# Editing a minibinder against an SDR family oxidoreductase

The target is an oxidoreductase of the short-chain dehydrogenase/reductase (SDR) family, from Enterobacterales.

Target sequence: MYGASKLAGEIAAAEACPKHIILRTAWVFGAHGGNFVKTMIRLAQDRTELNVVGDQFGGPTYAGDIAEALLLIAGKVCDKNFSAWGVYHFTGAPYINWAGFAEQIMQRAYVCGITSHLTKINPIPSSDYPTPAKRPANSMLNCDKIHEIFGIVPSDWQAALNDIVSYAAKE

Starting binder, 64 residues: EITFFLFLDSDKKFKISRKDEDGKPVKLRLNKDGIYKAEYDDDEDDDYIEKLSEKLKKFIAKAF

A model of the two together, with the target as the first chain:
Amino acid sequence: MYGASKLAGEIAAAEACPKHIILRTAWVFGAHGGNFVKTMIRLAQDRTELNVVGDQFGGPTYAGDIAEALLLIAGKVCDKNFSAWGVYHFTGAPYINWAGFAEQIMQRAYVCGITSHLTKINPIPSSDYPTPAKRPANSMLNCDKIHEIFGIVPSDWQAALNDIVSYAAKE
Amino acid sequence: EITFFLFLDSDKKFKISRKDEDGKPVKLRLNKDGIYKAEYDDDEDDDYIEKLSEKLKKFIAKAF
């Protein structure tokens, strides 16, 4: 199971440090490092169309929003009355598939002038890969805990994409 | 999928680490105003919060 090594790491952290917070996230993008957003923009410079998986869903999550969440959590756990240690999920909203996410990237890149054309996205099936456990609706419910405990709302990845230039030609 | 671990050590400093990366933990220290800041020897300026946020953004982005 994909989570076996990950679960062992979480157990070891819990055993070594009883007061801990584990933040799980996915579909991370940002201006630094490599990520899907930067890859799509780079490929769009030379291509009028791309094939992108259209049957896998997730919440794109902006690295800056993760940073803000971590800073807020760090401040809250120093309160002597804080007791809500454990595992939290943090992802962006709304949920979208990779092909739809690519379309959102291409529209902004074209409108902003980073690309000279609107790259067409052809959705394709994830065909040959084993699918991870399918939990798109349940993933939304898991993020309720971080909101209930910390007041943290999902990452507004659409707002983060509006600064589309920050993901282009930066390196 | 990325997992971040936040640990409270004996000095009440949080350590932030990522699973499956060789990145060093980001240590946070509580300053005189009650705000957590990154631990730097020679980085004292007016935009400390913004510098901390940028360091975390870079640390998080190394997940890819």

The site on the target includes a strand from I21 to T25, a helix from A63 to C78, helical residues K6, E10 and A13, and nearby loops. Every structure and binding outcome here is computed rather than measured.

Each mutant is made from, and compared with, the best design so far, called the incumbent. The starting design has no reliable placement on the target.

## K12W

What happens when the binder's loop residue K12, which has no assignable contacts, becomes tryptophan?

The edit is predicted to diminish binding and is dropped. The mutant cannot be placed reliably either, so no contact explains the result.

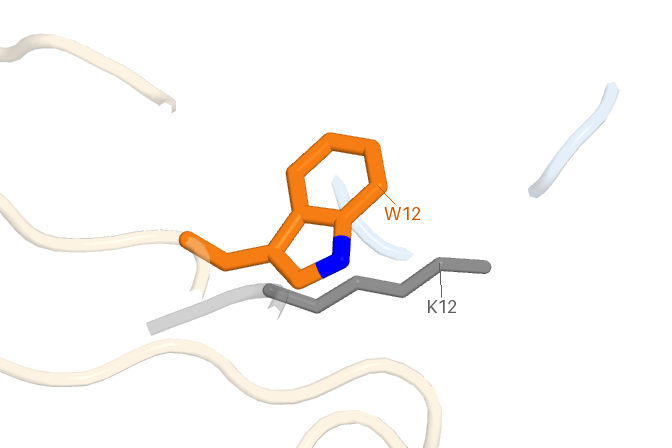
K12W, with the old side chain gray and the new one orange; target residues, blue in close-ups, are too distant to appear here. Here and below, any dashes link polar atoms that lie close in one sampled model; only those that persist from model to model count as bonds in the text.

## F14N + K19V + S53L

Binder residues F14 and K19 lie in the second strand and S53 in the second helix, all without known partners. How does changing all three fare?

Predicted binding diminishes, and the starting design stays. With the placement still uncertain, no single edit can be blamed.

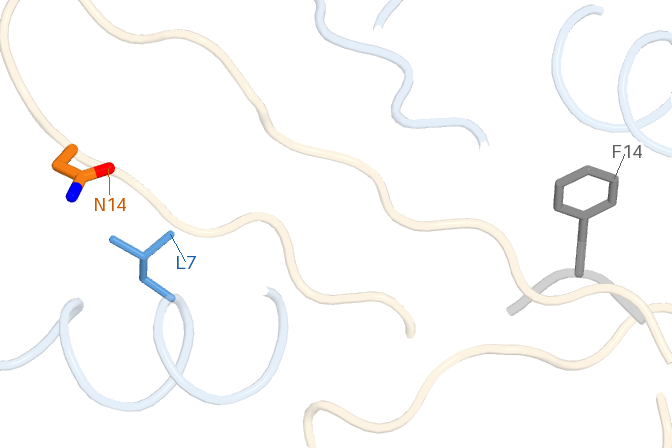
F14N near target L7, with the old binder laid onto the new pose.

## E1M + L6I + S53L + F64Q

These edits alter both ends of the binder, its first strand (L6) and its second helix (S53), none with established contacts. What do they do together?

They are predicted to boost binding, and this mutant becomes the incumbent. It has a defined pose, in which I6 forms a backbone hydrogen bond with target I21 and rests against I21 and L70. Binder L53 meets target A67, E68 and L71, while M1 touches target R24 and Q64 target V28. Strand pairing beside nonpolar packing plausibly anchors the binder, though the credit cannot be divided.

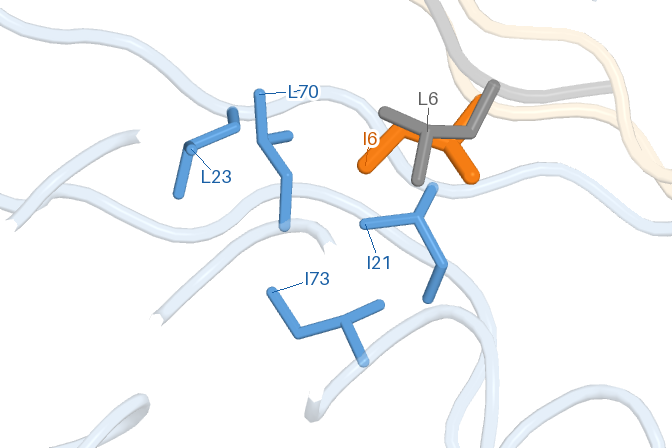
L6I among target I21, L23, L70 and I73.

## I6N

Binder I6 pairs with target I21 and lies against I21 and L70. Can asparagine do the same job?

The edit is predicted to diminish binding, so I6 stays. The defined pose disappears, probably because a polar amide suits these hydrocarbon neighbours poorly.

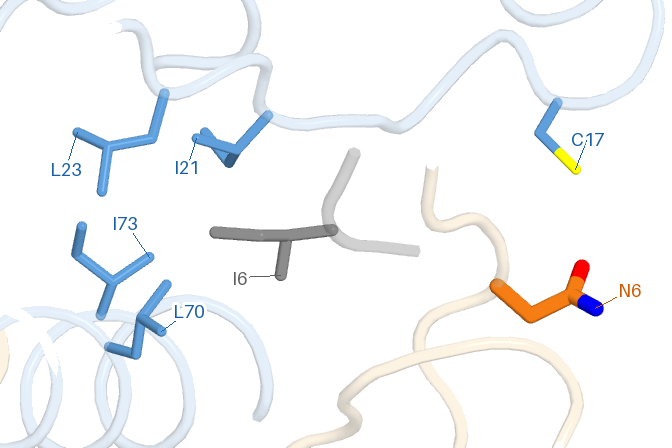
I6N laid onto the earlier pose, near target I21, L23, L70 and I73.

## L56V

In the binder's second helix, L56 touches target A67 and L71. What does shortening it do?

Predicted binding is about the same, and the incumbent keeps L56. Valine reaches both partners, which may explain the tolerance, and binder F4 gains a contact with target T25.

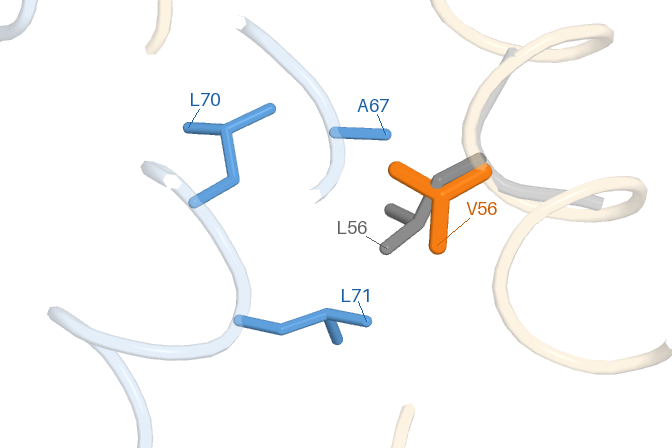
L56V beside target A67, L70 and L71.

## I6F + K32T + L53F + K57D

Binder I6 contacts target I21 and L70, and K32, in the first helix, hydrogen-bonds to the backbone of target C78. In the second helix, L53 covers target A67, E68 and L71, and K57 touches target G64. What follows from replacing all four?

Predicted binding diminishes sharply, and the incumbent stands. No dependable pose remains. The phenylalanines may crowd the interface, but their effects cannot be separated from the loss of the lysines.

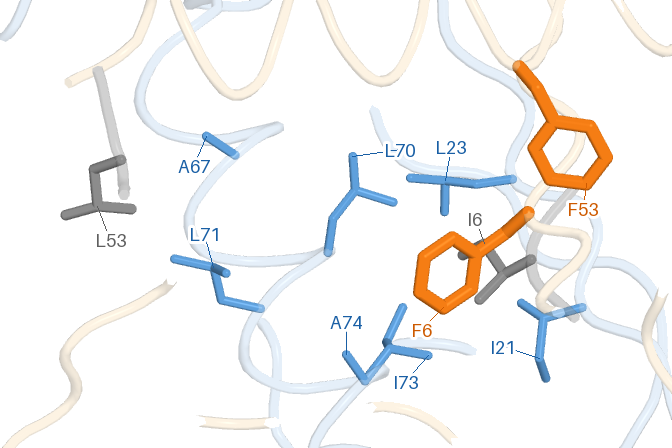
I6F and L53F with target residues including I21, L23, A67, L70 and L71.

## I2L

In the binder's first strand, I2 forms a backbone hydrogen bond with target T25 and touches T25 and V28. Does switching to its isomer matter?

Predicted binding is essentially unchanged, so I2 stays. Leucine loses V28 but keeps the bond and packing with T25, suggesting that backbone pairing matters more here than side-chain shape.

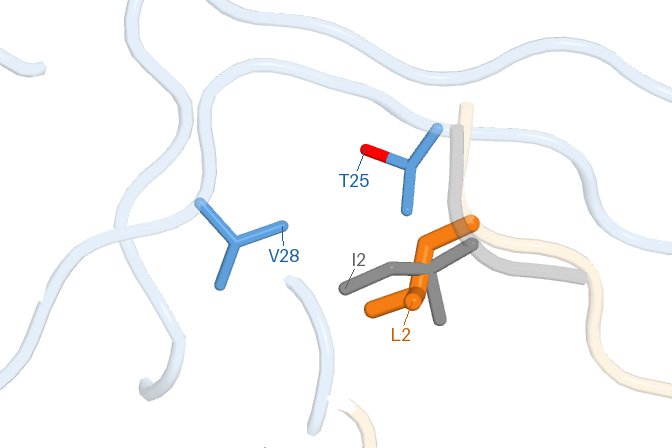
I2L beside target T25 and V28.

## F4M

Binder F4, in the same strand, pairs its backbone with target L23. How does methionine compare?

It is predicted to diminish binding greatly and is discarded. The binder can no longer be placed with confidence. The backbone bond does not explain this, since methionine could form it too; perhaps the rigid ring supports the strand or the binder's fold.

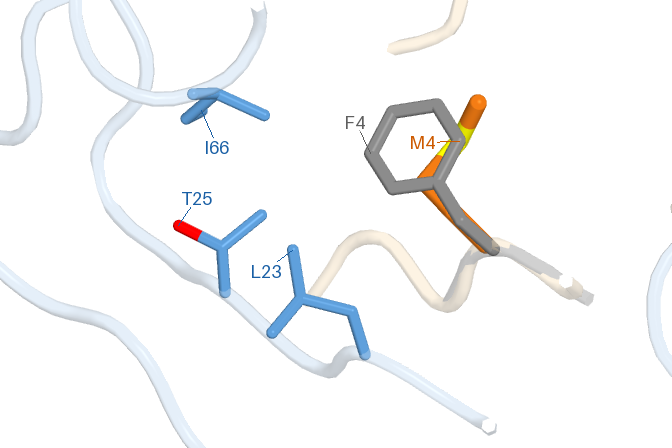
F4M near target L23, T25 and I66.

## E39F

E39, in the binder's first helix, makes no consistent contact with the target. What does phenylalanine do there?

The edit is predicted to boost binding and is carried forward. F39 lies against target L71 and L72, probably covering nonpolar surface that a charged glutamate suits poorly.

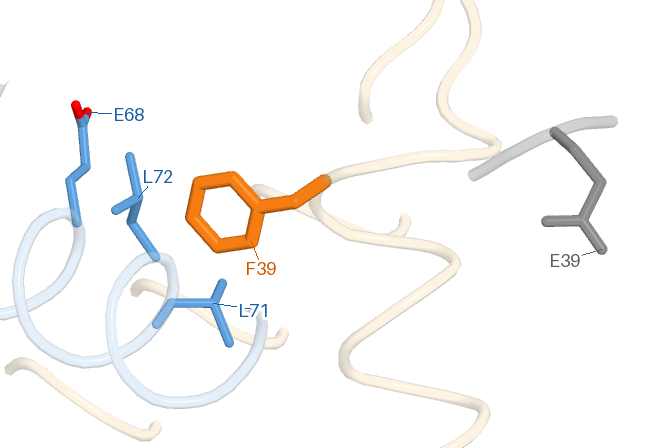
E39F near target E68, L71 and L72, with the old binder laid onto the new pose.

## M1D

The binder's terminal M1 leans on target R24. What if it becomes aspartate?

Predicted binding gets a boost, and D1 joins the incumbent. It only grazes target K6, T25 and A26. There is no salt bridge to the nearby basic residues, and the contacts leave the gain unexplained.

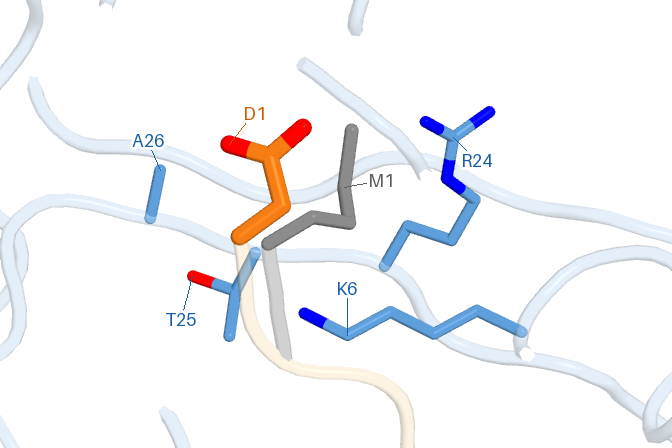
M1D with target K6, R24, T25 and A26.

## F4P

Binder F4 now touches target L70 as well as pairing with L23. What is the effect of proline?

Predicted binding diminishes steeply, so F4 remains. The pose shifts, P4 has no lasting contact, and binder I2 loses its hold on target T25 and V28. Proline lacks both the aromatic ring and a backbone NH, so it probably disrupts packing and strand pairing together.

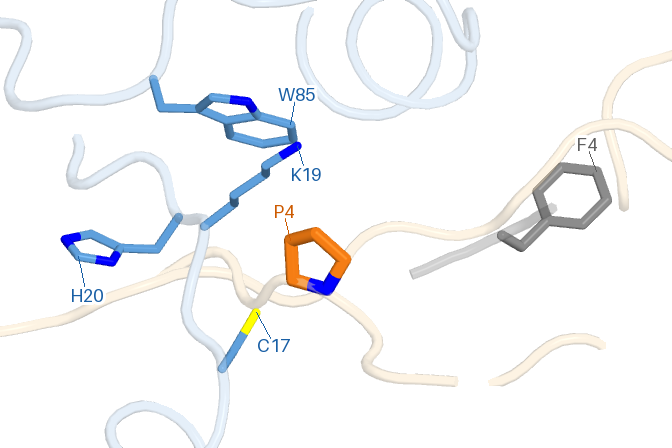
F4P near target C17, K19, H20 and W85, with the old binder laid onto the new pose.

## I6M + F14Y + K58Y + A61Y

Binder I6 sits against target I21 and L70, and F14 against target A74 and V77. K58 and A61, in the binder's second helix, both touch target H32. How do a methionine and three tyrosines fare?

The set is predicted to diminish binding severely, and none is kept. The pose becomes uncertain. Added bulk or the loss of isoleucine's branched shape could be responsible, but no edit is isolated.

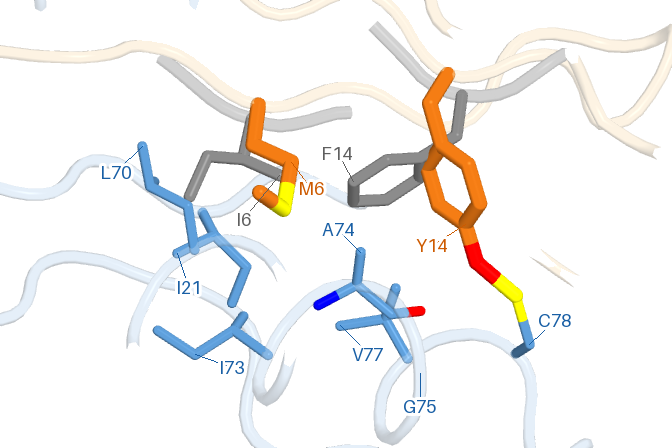
I6M and F14Y with target residues including I21, L70, A74 and V77.

## L53N

Binder L53 lies across A67, E68 and L71 on the target helix. What does a polar residue of similar size do?

Predicted binding diminishes greatly, and L53 is retained. N53 merely brushes the same partners. Elsewhere, binder L56 gains target L71, and I2 trades packing on target T25 for a further hydrogen bond. The likely cause of the drop is lost hydrophobic packing between the helices.

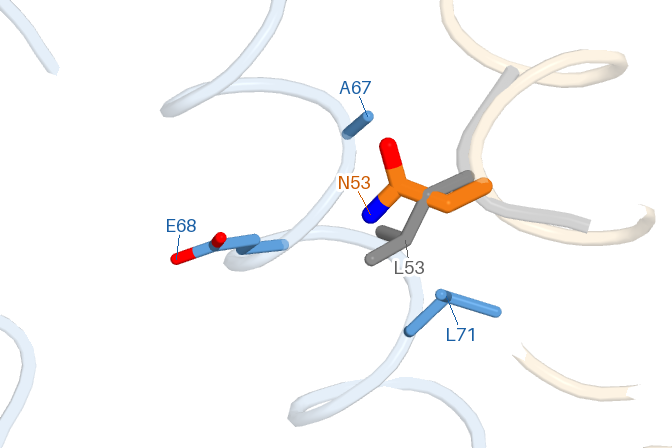
L53N facing target A67, E68 and L71.

## I2Q + I35V + F39Y + Y40A

Binder I2 contacts target T25 and V28. In the binder's first helix, I35 touches target L71 and A74, F39 touches target L71, L72 and G75, and Y40 hydrogen-bonds to that glycine's backbone. What comes of changing all four?

The mutant is predicted to diminish binding by a wide margin and is set aside. Q2 keeps the backbone bond and the V28 contact, but all three edited helix positions disengage. That loss plausibly outweighs new contacts from binder L8 to target W85 and from binder Y36 to target G75.

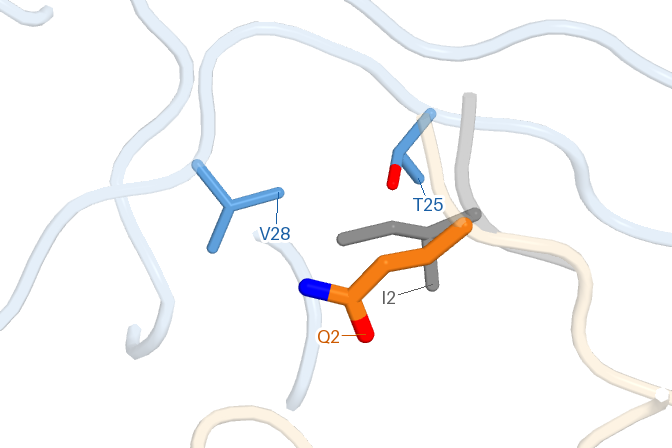
I2Q beside target T25 and V28.

## D1F + I2T + L8P

Binder D1 skims target K6, T25 and A26, while I2 pairs with target T25 and touches V28. L8, further along the first strand, only just reaches target K19. How does this combination compare?

It is predicted to boost binding and becomes the incumbent. F1 rests on target K6 and R24, with a backbone hydrogen bond to K6. T2 preserves the pairing with T25, and P8 nestles against target K19 and W85.

Binder F4, I6 and L56 gain target I66, A74 and L71 respectively, while binder F14, I35 and F39 lose target V77, A74 and G75. Better packing at both ends of the strand may explain the gain, though no edit earns the credit alone.

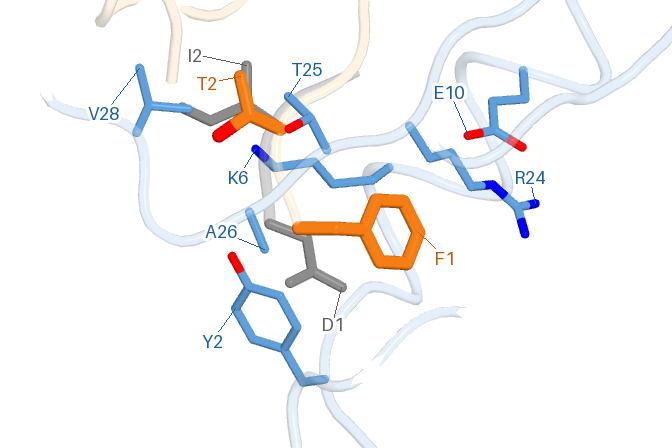
I2T and D1F with target residues including K6, R24, T25 and V28.

## L52I

L52, in the binder's second helix, touches target L71. What does moving its branch point do?

The edit is predicted to diminish binding, so L52 stays. I52 still reaches L71, but binder I6 loses target A74 and binder K57 loses target A63. Branching nearer the backbone may subtly change how the helix sits.

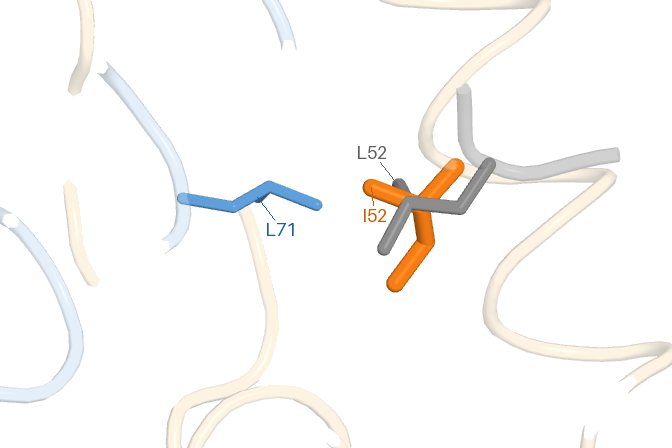
L52I beside target L71.

## What this target wants from a binder

The best design is the D1F + I2T + L8P mutant. Relative to the start it carries E1F + I2T + L6I + L8P + E39F + S53L + F64Q, which together are predicted to boost binding greatly, with a confidently modelled interface.

Final sequence: FTTFFIFPDSDKKFKISRKDEDGKPVKLRLNKDGIYKAFYDDDEDDDYIEKLLEKLKKFIAKAQ

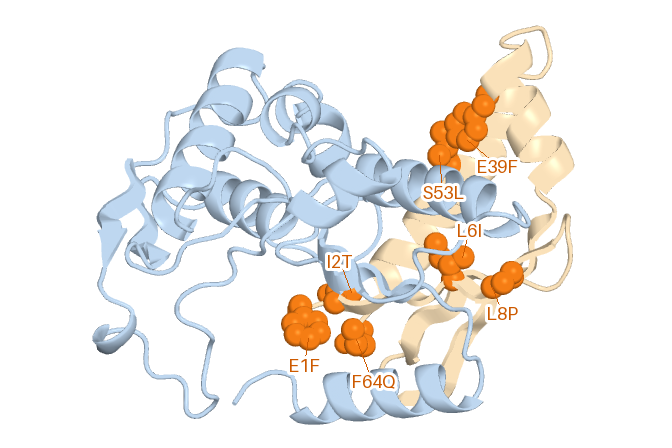
The final complex, with the target pale blue, the binder pale orange and side chains that differ from the start as orange spheres.

The predictions favor a binder strand whose positions 2, 4 and 6 pair with the backbone of target T25, L23 and I21. They favor aromatic F4 and branched, nonpolar I6, both reaching target L70. Position 2 is more permissive, keeping its backbone bond as isoleucine, leucine, glutamine or threonine. Binder F1 and P8 cover the strand's ends, although their support comes only from a combined edit.

The predictions also favor hydrophobic cover for the target helix around A67 and L71. The binder supplies it with leucines at 52 and 53, phenylalanine at 39 and isoleucine at 35, while position 56 accepts leucine or valine.

They argue against polar asparagine at binder positions 6 and 53, methionine or proline at 4, and isoleucine at 52. Combinations that add several aromatic rings to positions already in close contact, or that strip contacts from the binder's first helix, are also predicted to diminish binding.